Designing a minibinder against LexA repressor

A protein surface that mixes greasy side chains, charged groups and exposed backbone poses an awkward chemical problem: a binder has to cover the nonpolar parts while giving each buried polar group a substitute for the water it loses. The target here is such a surface on LexA, the bacterial repressor of the SOS response, and the binder is an 85-residue miniprotein. None of these binders has been made or assayed, so all structures and effects on binding are computed predictions.

Target sequence: MKKEFSKLSERQQKILRFMQNFMDEEGYPPTIREIGENTDINSTSVVNYNLNKLVEAGYLERTDKVSRGLRLVTAVPGNRKKKVVTATNISQVPLVGHIAAGQPIQLPDDAGQYYDDDDMIDIPASMLGNNDPTEVFALTVRGDSMIDAMIAEGDVVILRQQQTANNGDMVAVWLPNDSETTLKYFYKEGSRVRLQPAHPTMAPIYVDATNCEVRGKVLSVIRRLH

Starting binder: MIFIIRRFPGGKRFYYVEIPYNASPEEVIEELFEAIRDLRDDDDDDDDDDDNEAALAYLISYAARIIEEAGSPEALEEFLAILSQ

A model of the two together, with the target as the first chain:
Amino acid sequence: MKKEFSKLSERQQKILRFMQNFMDEEGYPPTIREIGENTDINSTSVVNYNLNKLVEAGYLERTDKVSRGLRLVTAVPGNRKKKVVTATNISQVPLVGHIAAGQPIQLPDDAGQYYDDDDMIDIPASMLGNNDPTEVFALTVRGDSMIDAMIAEGDVVILRQQQTANNGDMVAVWLPNDSETTLKYFYKEGSRVRLQPAHPTMAPIYVDATNCEVRGKVLSVIRRLH
Amino acid sequence: MIFIIRRFPGGKRFYYVEIPYNASPEEVIEELFEAIRDLRDDDDDDDDDDDNEAALAYLISYAARIIEEAGSPEALEEFLAILSQ
């Protein structure tokens, strides 16, 4: 059960506020050392003790084996979530081509395909989340056939390359029997897949699982006014 | 859906607004209004003034477009109030 924020120690409250501000500003969680330096705690043992208490209190989760494996899972009261985020850390992903109706989805080539600097786009590192950067790529949307995903021509779709999906993921899929490419929310329903448009008035598409090839999970969509 | 406003020359900053994929036009407008308010309320960053002004201009322009295409009279009234401060 979640402990009330006002019942946490002052030190624990400082840690949570720092973590939220750090994640908002940097796009990734802080290390234990960074927490100690920024909350005036000189001992990593004391920092770890308080982090464990915050996990027990329902504010954090820790992932073993990950360098920055802390995750804030409860909103910090009095620390308003910003709608505009400034990001100082940059990652580059290859812009491997286009996604368009009636065309197979272009994927990064494992066989030594070289991408020039002009074929790379800069994104905030926070858009990667915990994803392996080597599995992430981008496609430019061509045509208006993706409008049922609320995605317009010229948008850049950031994808993680994968062949599986969880329910609720937005995915790029190839439907081989129909020669169709689409972006939809994925739901497995026994031997069939329900592909749900993001557009609020459009009906879902039902396909046999054998006629649905997941090519990537949509992480973000970038729209720019030029 | 995440909008990257842009990386400005000489800076390492991206400004972006996170908007759900299934947001209605009215929900998009509300998210943009909150983003505009946030940029105006964050007014003590003198070293970021040019970047914040460009990001603000971008968000205002985008909000105006969405309101013109799909906005309600209430959304327009709120937009004009925001512009007047």
């Amino acid at each position: 059960m979640k402990k009330e924020f006002s019942k946490l120690s002052e030190r624990q409250q400082k840690i949570l506020r720092f973590m939220q501000n750090f994640m908002d500003e940097e796009g990734y969680p802080p290390t234990i050392r960074e927490i100690g330096e920024n909350t005036d705690i000189n001992s990593t043992s004391v920092v770890n003790y308080n982090l464990n208490k915050l996990v027990e209190a329902g504010y954090l989760e820790r992932t073993d084996k990950v360098s920055r494996g802390l995750r804030l899972v409860t909103a910090v009261p009095g620390n308003r979530k910003k709608k505009v985020v400034t990001a100082t850390n940059i990652s580059q992903v290859p812009l491997v081509g286009h996604i368009a109706a009636g065309q197979p989805i272009q994927l990064p080539d494992d066989a030594g395909q070289y991408y020039d600097d002009d074929d790379m786009i800069d994104i905030p590192a926070s858009m990667l989340g915990n994803n392996d950067p080597t599995e992430v790529f981008a496609l430019t949307v061509r045509g208006d056939s993706m409008i049922d995903a609320m995605i317009a021509e010229g948008d850049v779709v950031i994808l993680r390359q994968q062949q599986t999906a969880n329910n609720g993921d937005m995915v790029a899929v190839w439907l081989p029997n129909d020669s169709e490419t689409t972006l939809k929310y994925f739901y497995k329903e026994g031997s069939r897949v329900r592909l749900q448009p993001a557009h609020p008035t459009m009906a879902p598409i039902y396909v046999d699982a054998t006629n649905c090839e997941v090519r990537g999970k949509v992480l973000s969509v970038i729209r720019r006014l030029h | 859906m995440i909008f990257i406003i842009r990386r400005f020359p000489g800076g390492k900053r991206f400004y972006y607004v996170e908007i759900p994929y299934n947001a209605s036009p009215e929900e998009v407008i509300e998210e943009l209004f909150e983003a505009i308010r946030d940029l105006r309320d964050d007014d003590d960053d003198d070293d970021d003034d040019d970047d914040n002004e460009a990001a603000l201009a971008y968000l205002i322009s985008y909000a105006a477009r969405i309101i013109e295409e799909a906005g309600s009279p209430e959304a327009l009234e709120e937009f004009l109030a925001i512009l007047s401060q």

Each variant is built on the template, meaning the best design so far, and is compared with it. Changes are always in the binder, and all residues cited with a number of 80 or above belong to LexA.

Variant 1. With methionine in place of Phe14 and aspartate in place of Val17 on the second strand, plus tyrosine in place of Leu59 on the second helix, the design is inferior by the score. Neither it nor the starting binder can be placed reliably on LexA, so contacts offer no explanation. The starting binder remains the template.

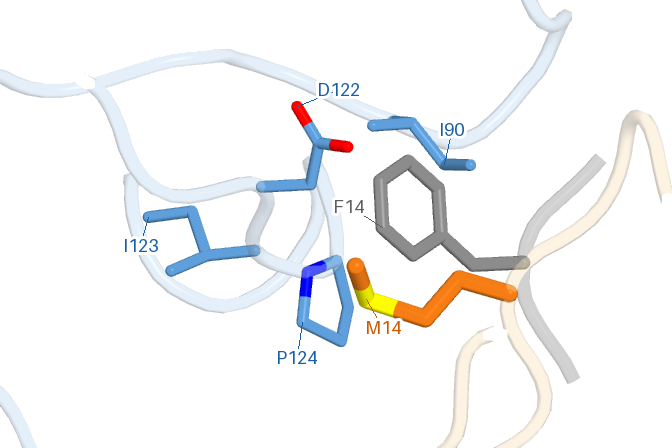
Methionine (orange) in place of Phe14 (gray), with LexA Ile90, Asp122, Ile123 and Pro124 in blue and the old binder laid onto the new pose. These views use one predicted model apiece and draw its polar contacts as dashes; some don't hold up in repeat predictions, and the text doesn't count them.

Variant 2. Tyrosine in place of Arg13, phenylalanine in place of Tyr16 and glutamate in place of Asp42 leave the score essentially level. Position 16 is on the second strand and the others are in loops. The binding mode stays uncertain, so the lost charge and hydroxyl cannot be related to any part of LexA. The changes are not kept.

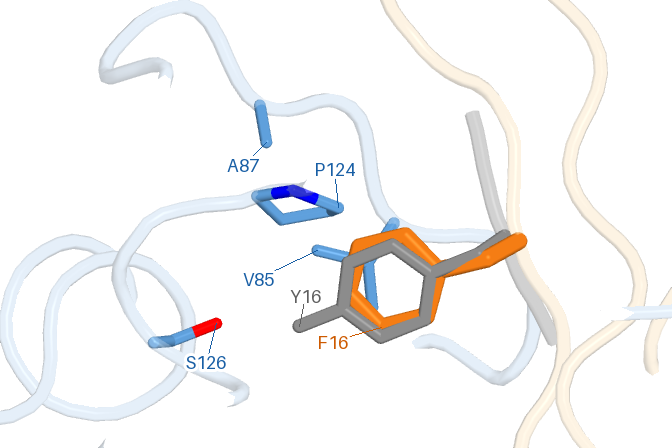
Phenylalanine in place of Tyr16, near LexA Val85, Ala87, Pro124 and Ser126.

Variant 3. Isoleucine in place of Glu31 on the first helix and arginine in place of Tyr58 on the second are predicted to stabilize the complex greatly. A well-defined pose now emerges, in which Arg58 lies against LexA Leu225 and His226, while Ile31 only grazes Lys83. A long, positive side chain plausibly suits the end of the target chain, but removing the glutamate may also matter, and the two effects cannot be separated. This variant becomes the template.

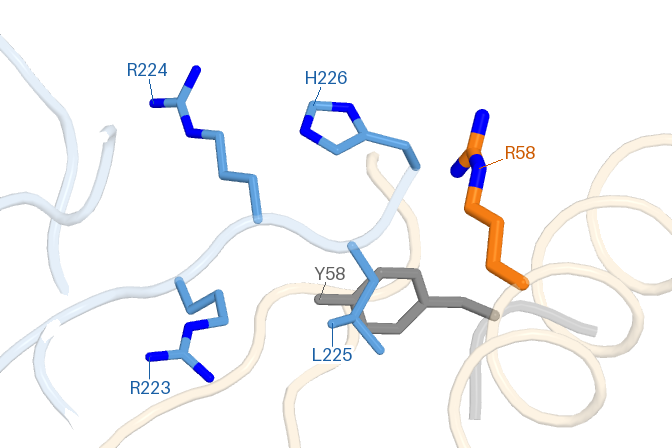
Arginine in place of Tyr58, beside LexA Arg223, Arg224, Leu225 and His226.

Variant 4. Tyrosine in place of Phe3 and leucine in place of Ile5 on the first strand, with alanine in place of Val28 on the first helix, give a design that is inferior by the score. Position 3 still rests on LexA Arg223 and Leu225, and position 5 on Val84. The smaller Ala28 gives up a glancing contact with Met150. Although Ile31 settles against Lys83, Ile4 leaves Arg224 and Arg7 loses its salt bridge to Asp122, losses that may outweigh the gain.

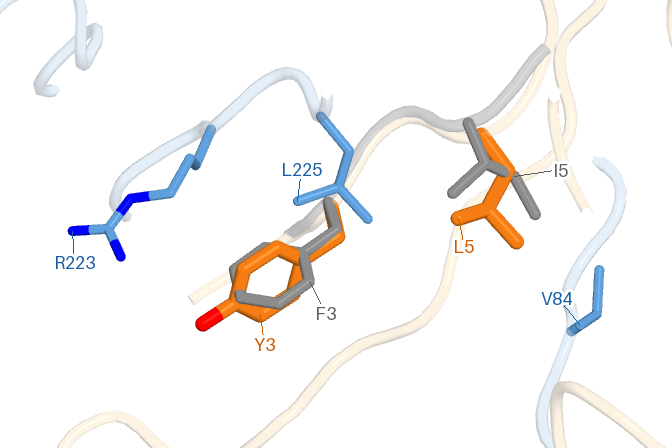
Tyrosine in place of Phe3 and leucine in place of Ile5, with LexA Val84, Arg223 and Leu225.

Variant 5. Proline in place of Met1, again with tyrosine in place of Phe3 and leucine in place of Ile5, is superior by the score. The first strand slides by one residue, so that Tyr3 takes over from Ile2 both the backbone hydrogen bonds to LexA Val221 and Arg223 and the contact with Met127. Leu5 moves from Val84 to Pro124 and Ile222, and its backbone pairs with Arg223 and Leu225. Ile2 now covers Met150 and Val221, where Met1 used to lie, and Pro1 bonds to the Val221 backbone.

The longer strand pairing probably explains the gain. Since the same changes at positions 3 and 5 produce no such shift in variant 4, their effect seems to depend on gaining Pro1 or keeping Val28. All three changes enter the template.

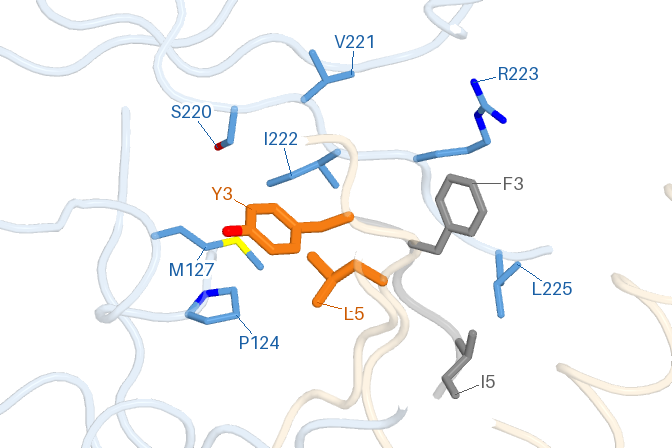
Tyrosine in place of Phe3 and leucine in place of Ile5, with LexA Pro124, Met127, Ser220 to Arg223 and Leu225.

Variant 6. Methionine in place of Arg13, glutamate in place of Asp42 and leucine in place of Arg58 are predicted to destabilize the complex severely. Met13 keeps LexA Thr86 but loses Thr88, and the longer Glu42 fails to preserve the salt bridge to Lys82. Leu58 lies against Leu225 and His226, yet its hydrocarbon side chain cannot replace arginine's hydrogen bond to the His226 backbone. The first strand also loses its hydrogen bonds to Leu225, so the damage may be spread over several polar links.

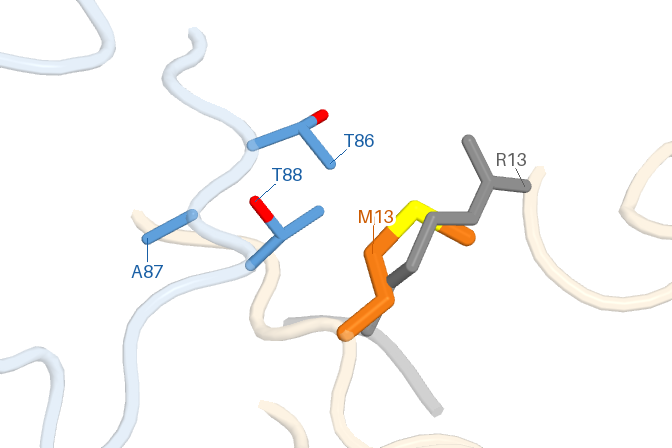
Methionine in place of Arg13, next to LexA Thr86, Ala87 and Thr88.

Variant 7. A design with tryptophan in place of Tyr21, arginine in place of Asp38 and asparagine in place of Leu39 is far inferior by the score. In its loop, the larger Trp21 leaves LexA Ala149 and reaches Tyr185, Val218 and Ser220. On the first helix, Arg38 only brushes Lys81, whereas aspartate lies against Lys82 and bonds to the Lys83 backbone. Asn39 loses leucine's hold on Val84. A positive charge among lysines and a polar group facing valine are both plausible liabilities.

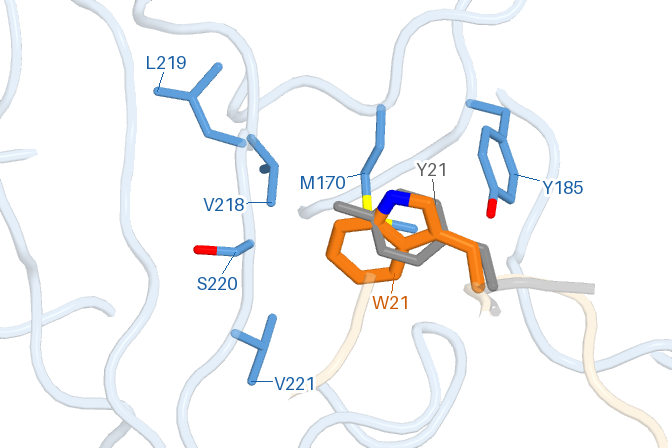
Tryptophan in place of Tyr21, near LexA Met170, Tyr185, Val218 and Val221, with the old binder laid onto the new pose.

Variant 8. Valine in place of Leu5, methionine in place of Ala35 and serine in place of Asp38 are predicted to destabilize the complex. Val5 preserves the backbone pairing and the contact with LexA Ile222, but the shorter side chain no longer reaches Pro124. Ser38 rests on Val84 and gives up aspartate's interactions with Lys82 and Lys83. New contacts, including Met35 on the first helix with Leu225 and a hydrogen bond from Tyr16 to Ser126, apparently do not compensate.

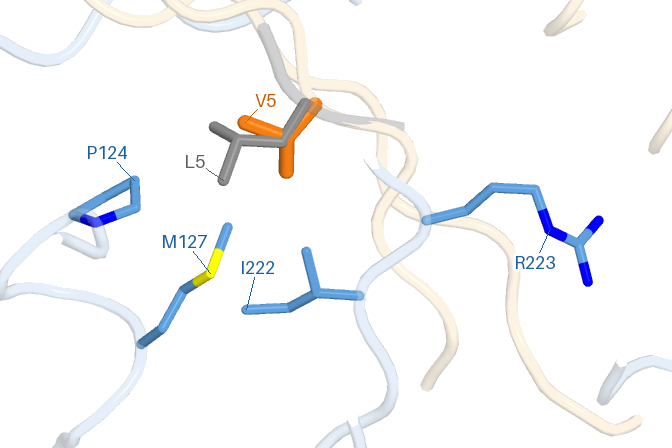
Valine in place of Leu5, among LexA Pro124, Met127, Ile222 and Arg223.

Variant 9. With valine in place of Ile2 and phenylalanine in place of Ile66, the predicted stability of the complex hardly moves. Valine covers LexA Met150 and Val221 as isoleucine does, suggesting that the extra carbon is dispensable. Phe66, on the second helix, skims Met150, where isoleucine has no lasting contact. The template is still variant 5.

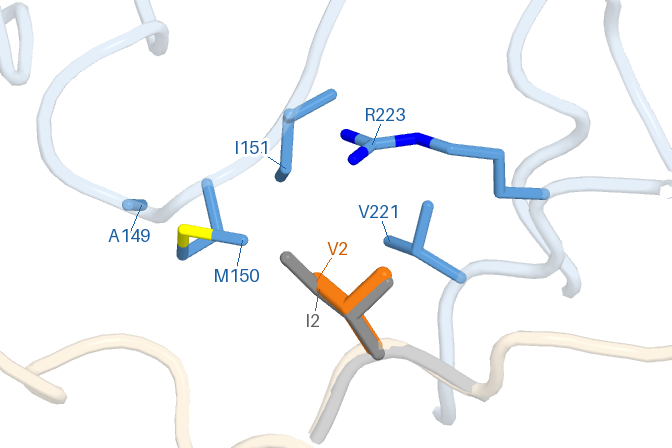
Valine in place of Ile2, facing LexA Met150, Val221 and Arg223.

Variant 10. Leucine in place of Ile2, tyrosine in place of Ile4 and aspartate in place of Glu34 make the design far inferior by the score. Leu2 keeps LexA Val221 but trades Met150 for Arg223. Tyr4 retains isoleucine's partners, Arg223 and Leu225, while nearby Arg6 loses its grip on Leu225. Asp34, on the first helix, stays against Lys83 and adds a hydrogen bond with Arg80. Side chains branched at the beta carbon favor strands, so removing two from the first strand may be the main cost.

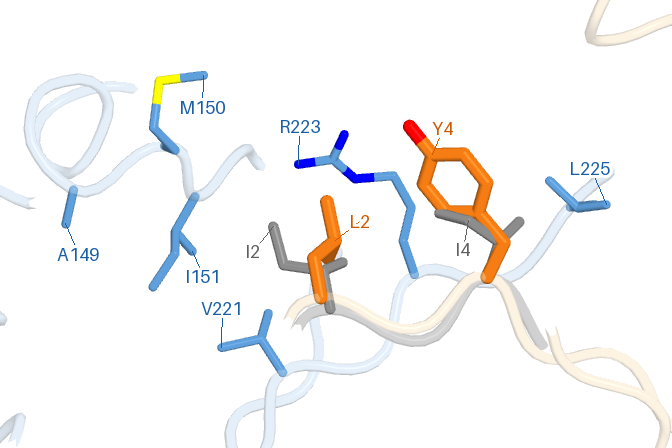
Leucine in place of Ile2 and tyrosine in place of Ile4, with LexA Met150, Val221, Arg223 and Leu225.

Variant 11. Methionine in place of Pro1, valine in place of Ile2 and glutamine in place of Tyr3 are predicted to destabilize the complex sharply. The start of the strand loosens: positions 1 and 3 lose their backbone bonds to LexA Val221, and Val2 drifts off Met150. Gln3 keeps Met127 but not Ser220. Because valine is tolerated in variant 9, suspicion falls on the loss of the rigid proline, the aromatic ring or both.

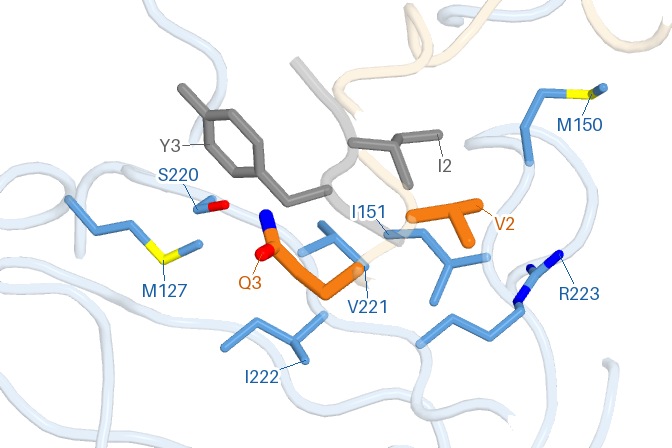
Glutamine in place of Tyr3 and valine in place of Ile2, with LexA Met127, Met150 and Ser220 to Arg223.

Variant 12. The combination of valine in place of Ile2, methionine in place of Arg6 and serine in place of Asn22 is superior by the score. Val2 holds LexA Met150 and Val221 and adds Arg223. Met6, on the first strand, stays against Leu225 without arginine's hydrogen bond, and loop position 22 has no lasting target contact before or after. Elsewhere, Tyr15 gains Thr86 and Asp38 bonds to the Val84 backbone. Removing a positive charge near LexA's arginine-rich end may help, though no variant isolates this. All three changes are carried into the template.

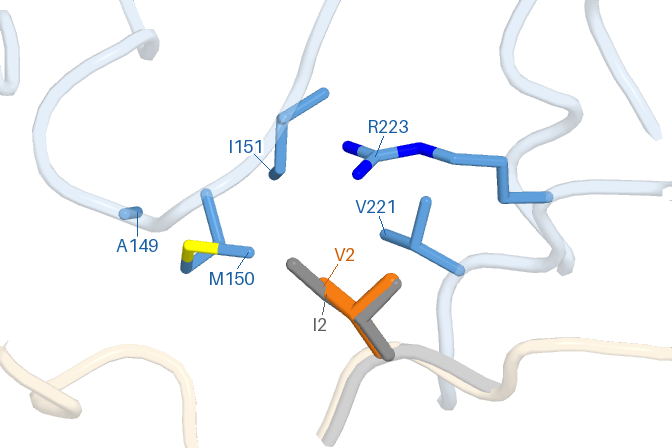
Valine in place of Ile2, with LexA Ala149 to Ile151, Val221 and Arg223.

Variant 13. Glutamine in place of Leu5, tryptophan in place of Phe14 and glutamine in place of Glu18 are predicted to destabilize the complex greatly. Backbone pairing survives at positions 5 and 14, but both side chains leave LexA Pro124, and Trp14 also leaves Ile123. Neighboring Arg13 and Tyr16 lose contacts too, while position 18 remains at the fringe of Lys83. The patch around Pro124 seems to suit leucine and phenylalanine better than a polar amide and a bulkier ring.

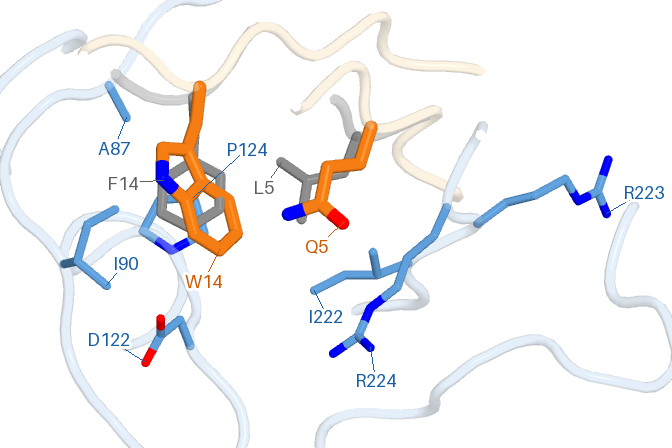
Tryptophan in place of Phe14 and glutamine in place of Leu5, with LexA Ile90, Asp122, Pro124, Ile222 and Arg224.

Variant 14. Phenylalanine in place of Tyr21 with aspartate in place of Glu34 is about equal to the template by the score, and neither change is kept. Phe21 retains LexA Ala149, Met170 and Val221 and adds Ile151, so the ring appears to matter more than the hydroxyl. Asp34 meets Lys83 as glutamate does, which supports blaming the strand changes in variant 10.

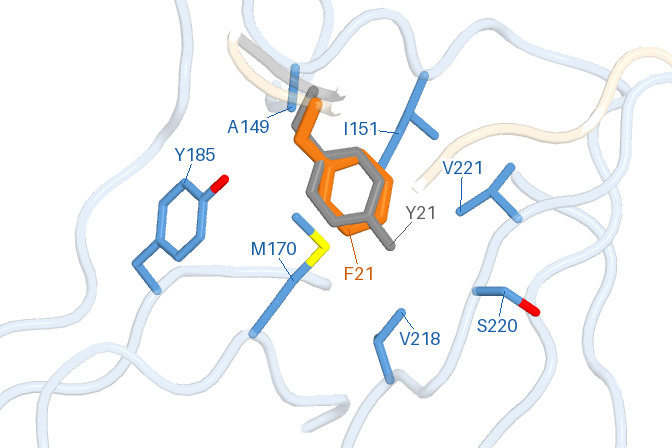
Phenylalanine in place of Tyr21, among LexA Ala149, Ile151, Met170 and Val221.

Variant 15. With glycine in place of Ile4, tyrosine in place of Val17 and tyrosine in place of Arg37, the design is far inferior by the score. It no longer has a trustworthy pose, so only the old contacts are informative. Ile4 lies on LexA Arg223 and Leu225, Val17 lies on Val84, and Arg37 on the first helix just reaches Arg80. Glycine removes a side chain and makes a strand more flexible, while tyrosine may crowd Val84.

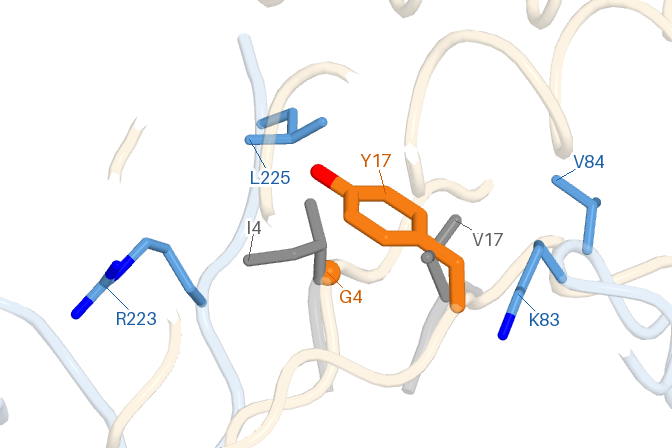
Tyrosine in place of Val17 and glycine in place of Ile4, with LexA Lys83, Val84, Arg223 and Leu225.

Variant 16. Leucine in place of Arg7 and histidine in place of Leu59 are predicted to destabilize the complex severely, and the binding mode again becomes uncertain. Leucine cannot form the salt bridge that loop residue Arg7 makes with LexA Asp122. Leu59 has only marginal contact with Val84 and Leu225, but a polar ring there could disturb the binder's own packing. Either change could be responsible.

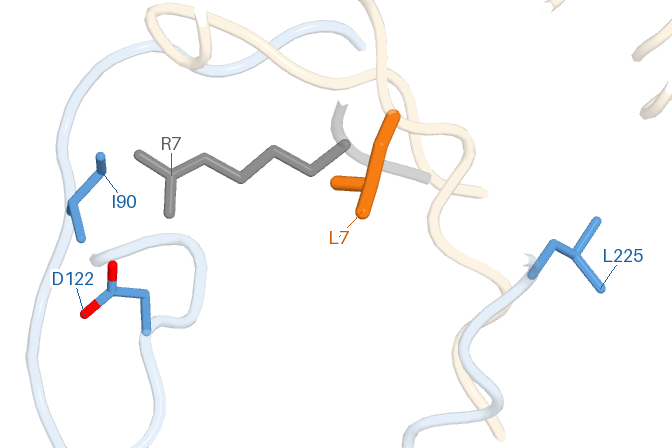
Leucine in place of Arg7, near LexA Ile90, Asp122 and Leu225, with the variant laid onto the earlier design's pose.

Variant 17. Lysine in place of Tyr3 with isoleucine in place of Leu5 is inferior by the score. The strand slips, and Ile5 leaves LexA Pro124 and Ile222 to take tyrosine's former station, against Met127 and paired with Val221 and Arg223. Lys3 keeps only its backbone link to Val221, while Pro1 loses Val221 and Val2 loses Met150. These side chains therefore appear to help set which backbone groups pair.

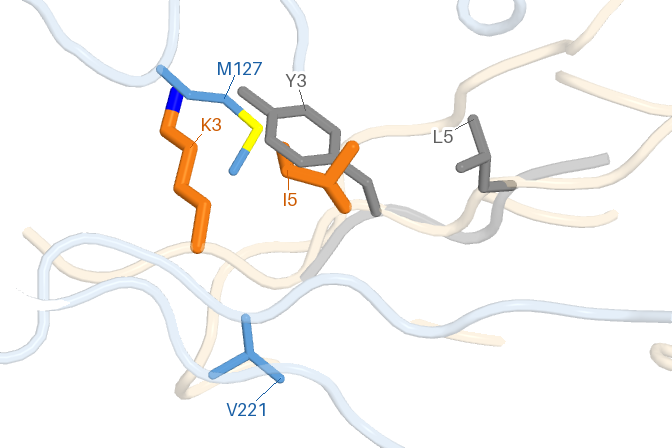
Isoleucine in place of Leu5 and lysine in place of Tyr3, near LexA Met127 and Val221, with the old binder laid onto the new pose.

Variant 18. Glutamine in place of Arg7, phenylalanine in place of Tyr21 and glutamate in place of Tyr62 leave predicted stability about the same, and are not adopted. Gln7 loses the salt bridge to LexA Asp122, and Phe21 behaves as in variant 14. On the second helix, Glu62 replaces tyrosine's hydrogen bond and packing at Arg223 with a salt bridge, although binder Arg65 now brings a like charge close. Gains and losses may cancel, or the Arg7 bridge may matter less than variant 16 suggests.

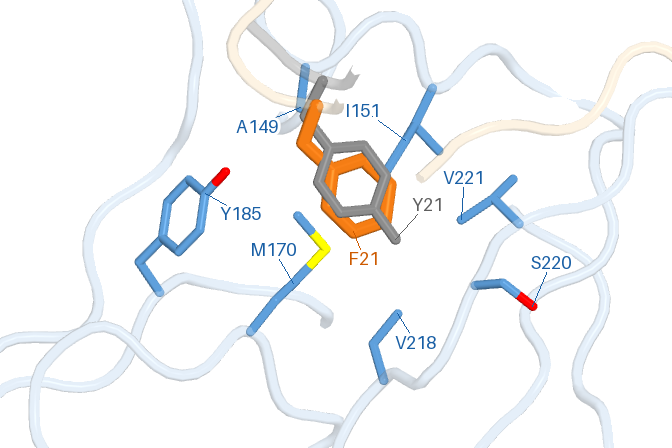
Phenylalanine in place of Tyr21, with LexA Ala149, Ile151, Met170, Tyr185 and Val221.

The best design overall is variant 12, which also carries the changes of variants 3 and 5. It is far superior to the starting binder by the score, and its interface is predicted with confidence.

Final binder: PVYILMRFPGGKRFYYVEIPYSASPEEVIEILFEAIRDLRDDDDDDDDDDDNEAALARLISYAARIIEEAGSPEALEEFLAILSQ

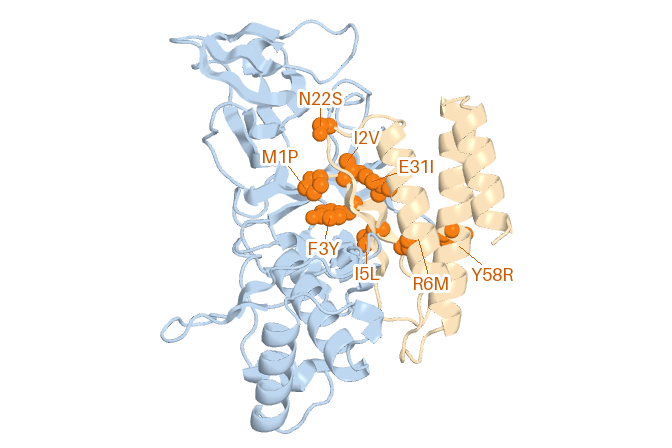
The final complex, with LexA in pale blue, the binder in pale orange and the side chains that differ from the start as orange spheres.

The predictions favor a binder that pairs backbone with LexA along two strands, the first with target Val221, Arg223 and Leu225, and the second, through Phe14 and Tyr16, with target Ala87 and Val85. Along the first, they favor proline at position 1, valine or isoleucine at 2, tyrosine at 3 against Met127, isoleucine at 4, leucine at 5 and methionine at 6. Leu5 and Phe14 share the nonpolar patch at Pro124, Val17 and Leu39 cover Val84, and either tyrosine or phenylalanine serves at position 21.

Around this core, the favored design sets acidic residues at 34, 38 and 42 against LexA Lys82 and Lys83, and arginine at 58 against His226. The Arg7 salt bridge appears replaceable in at least one combination. Since the changes come in groups, the warnings are inferences: the predictions argue against glycine or polar replacements at positions 3 to 5, larger rings at 4, 14, 17 and 21, a positive charge at 38, and polar residues at 39 and 59.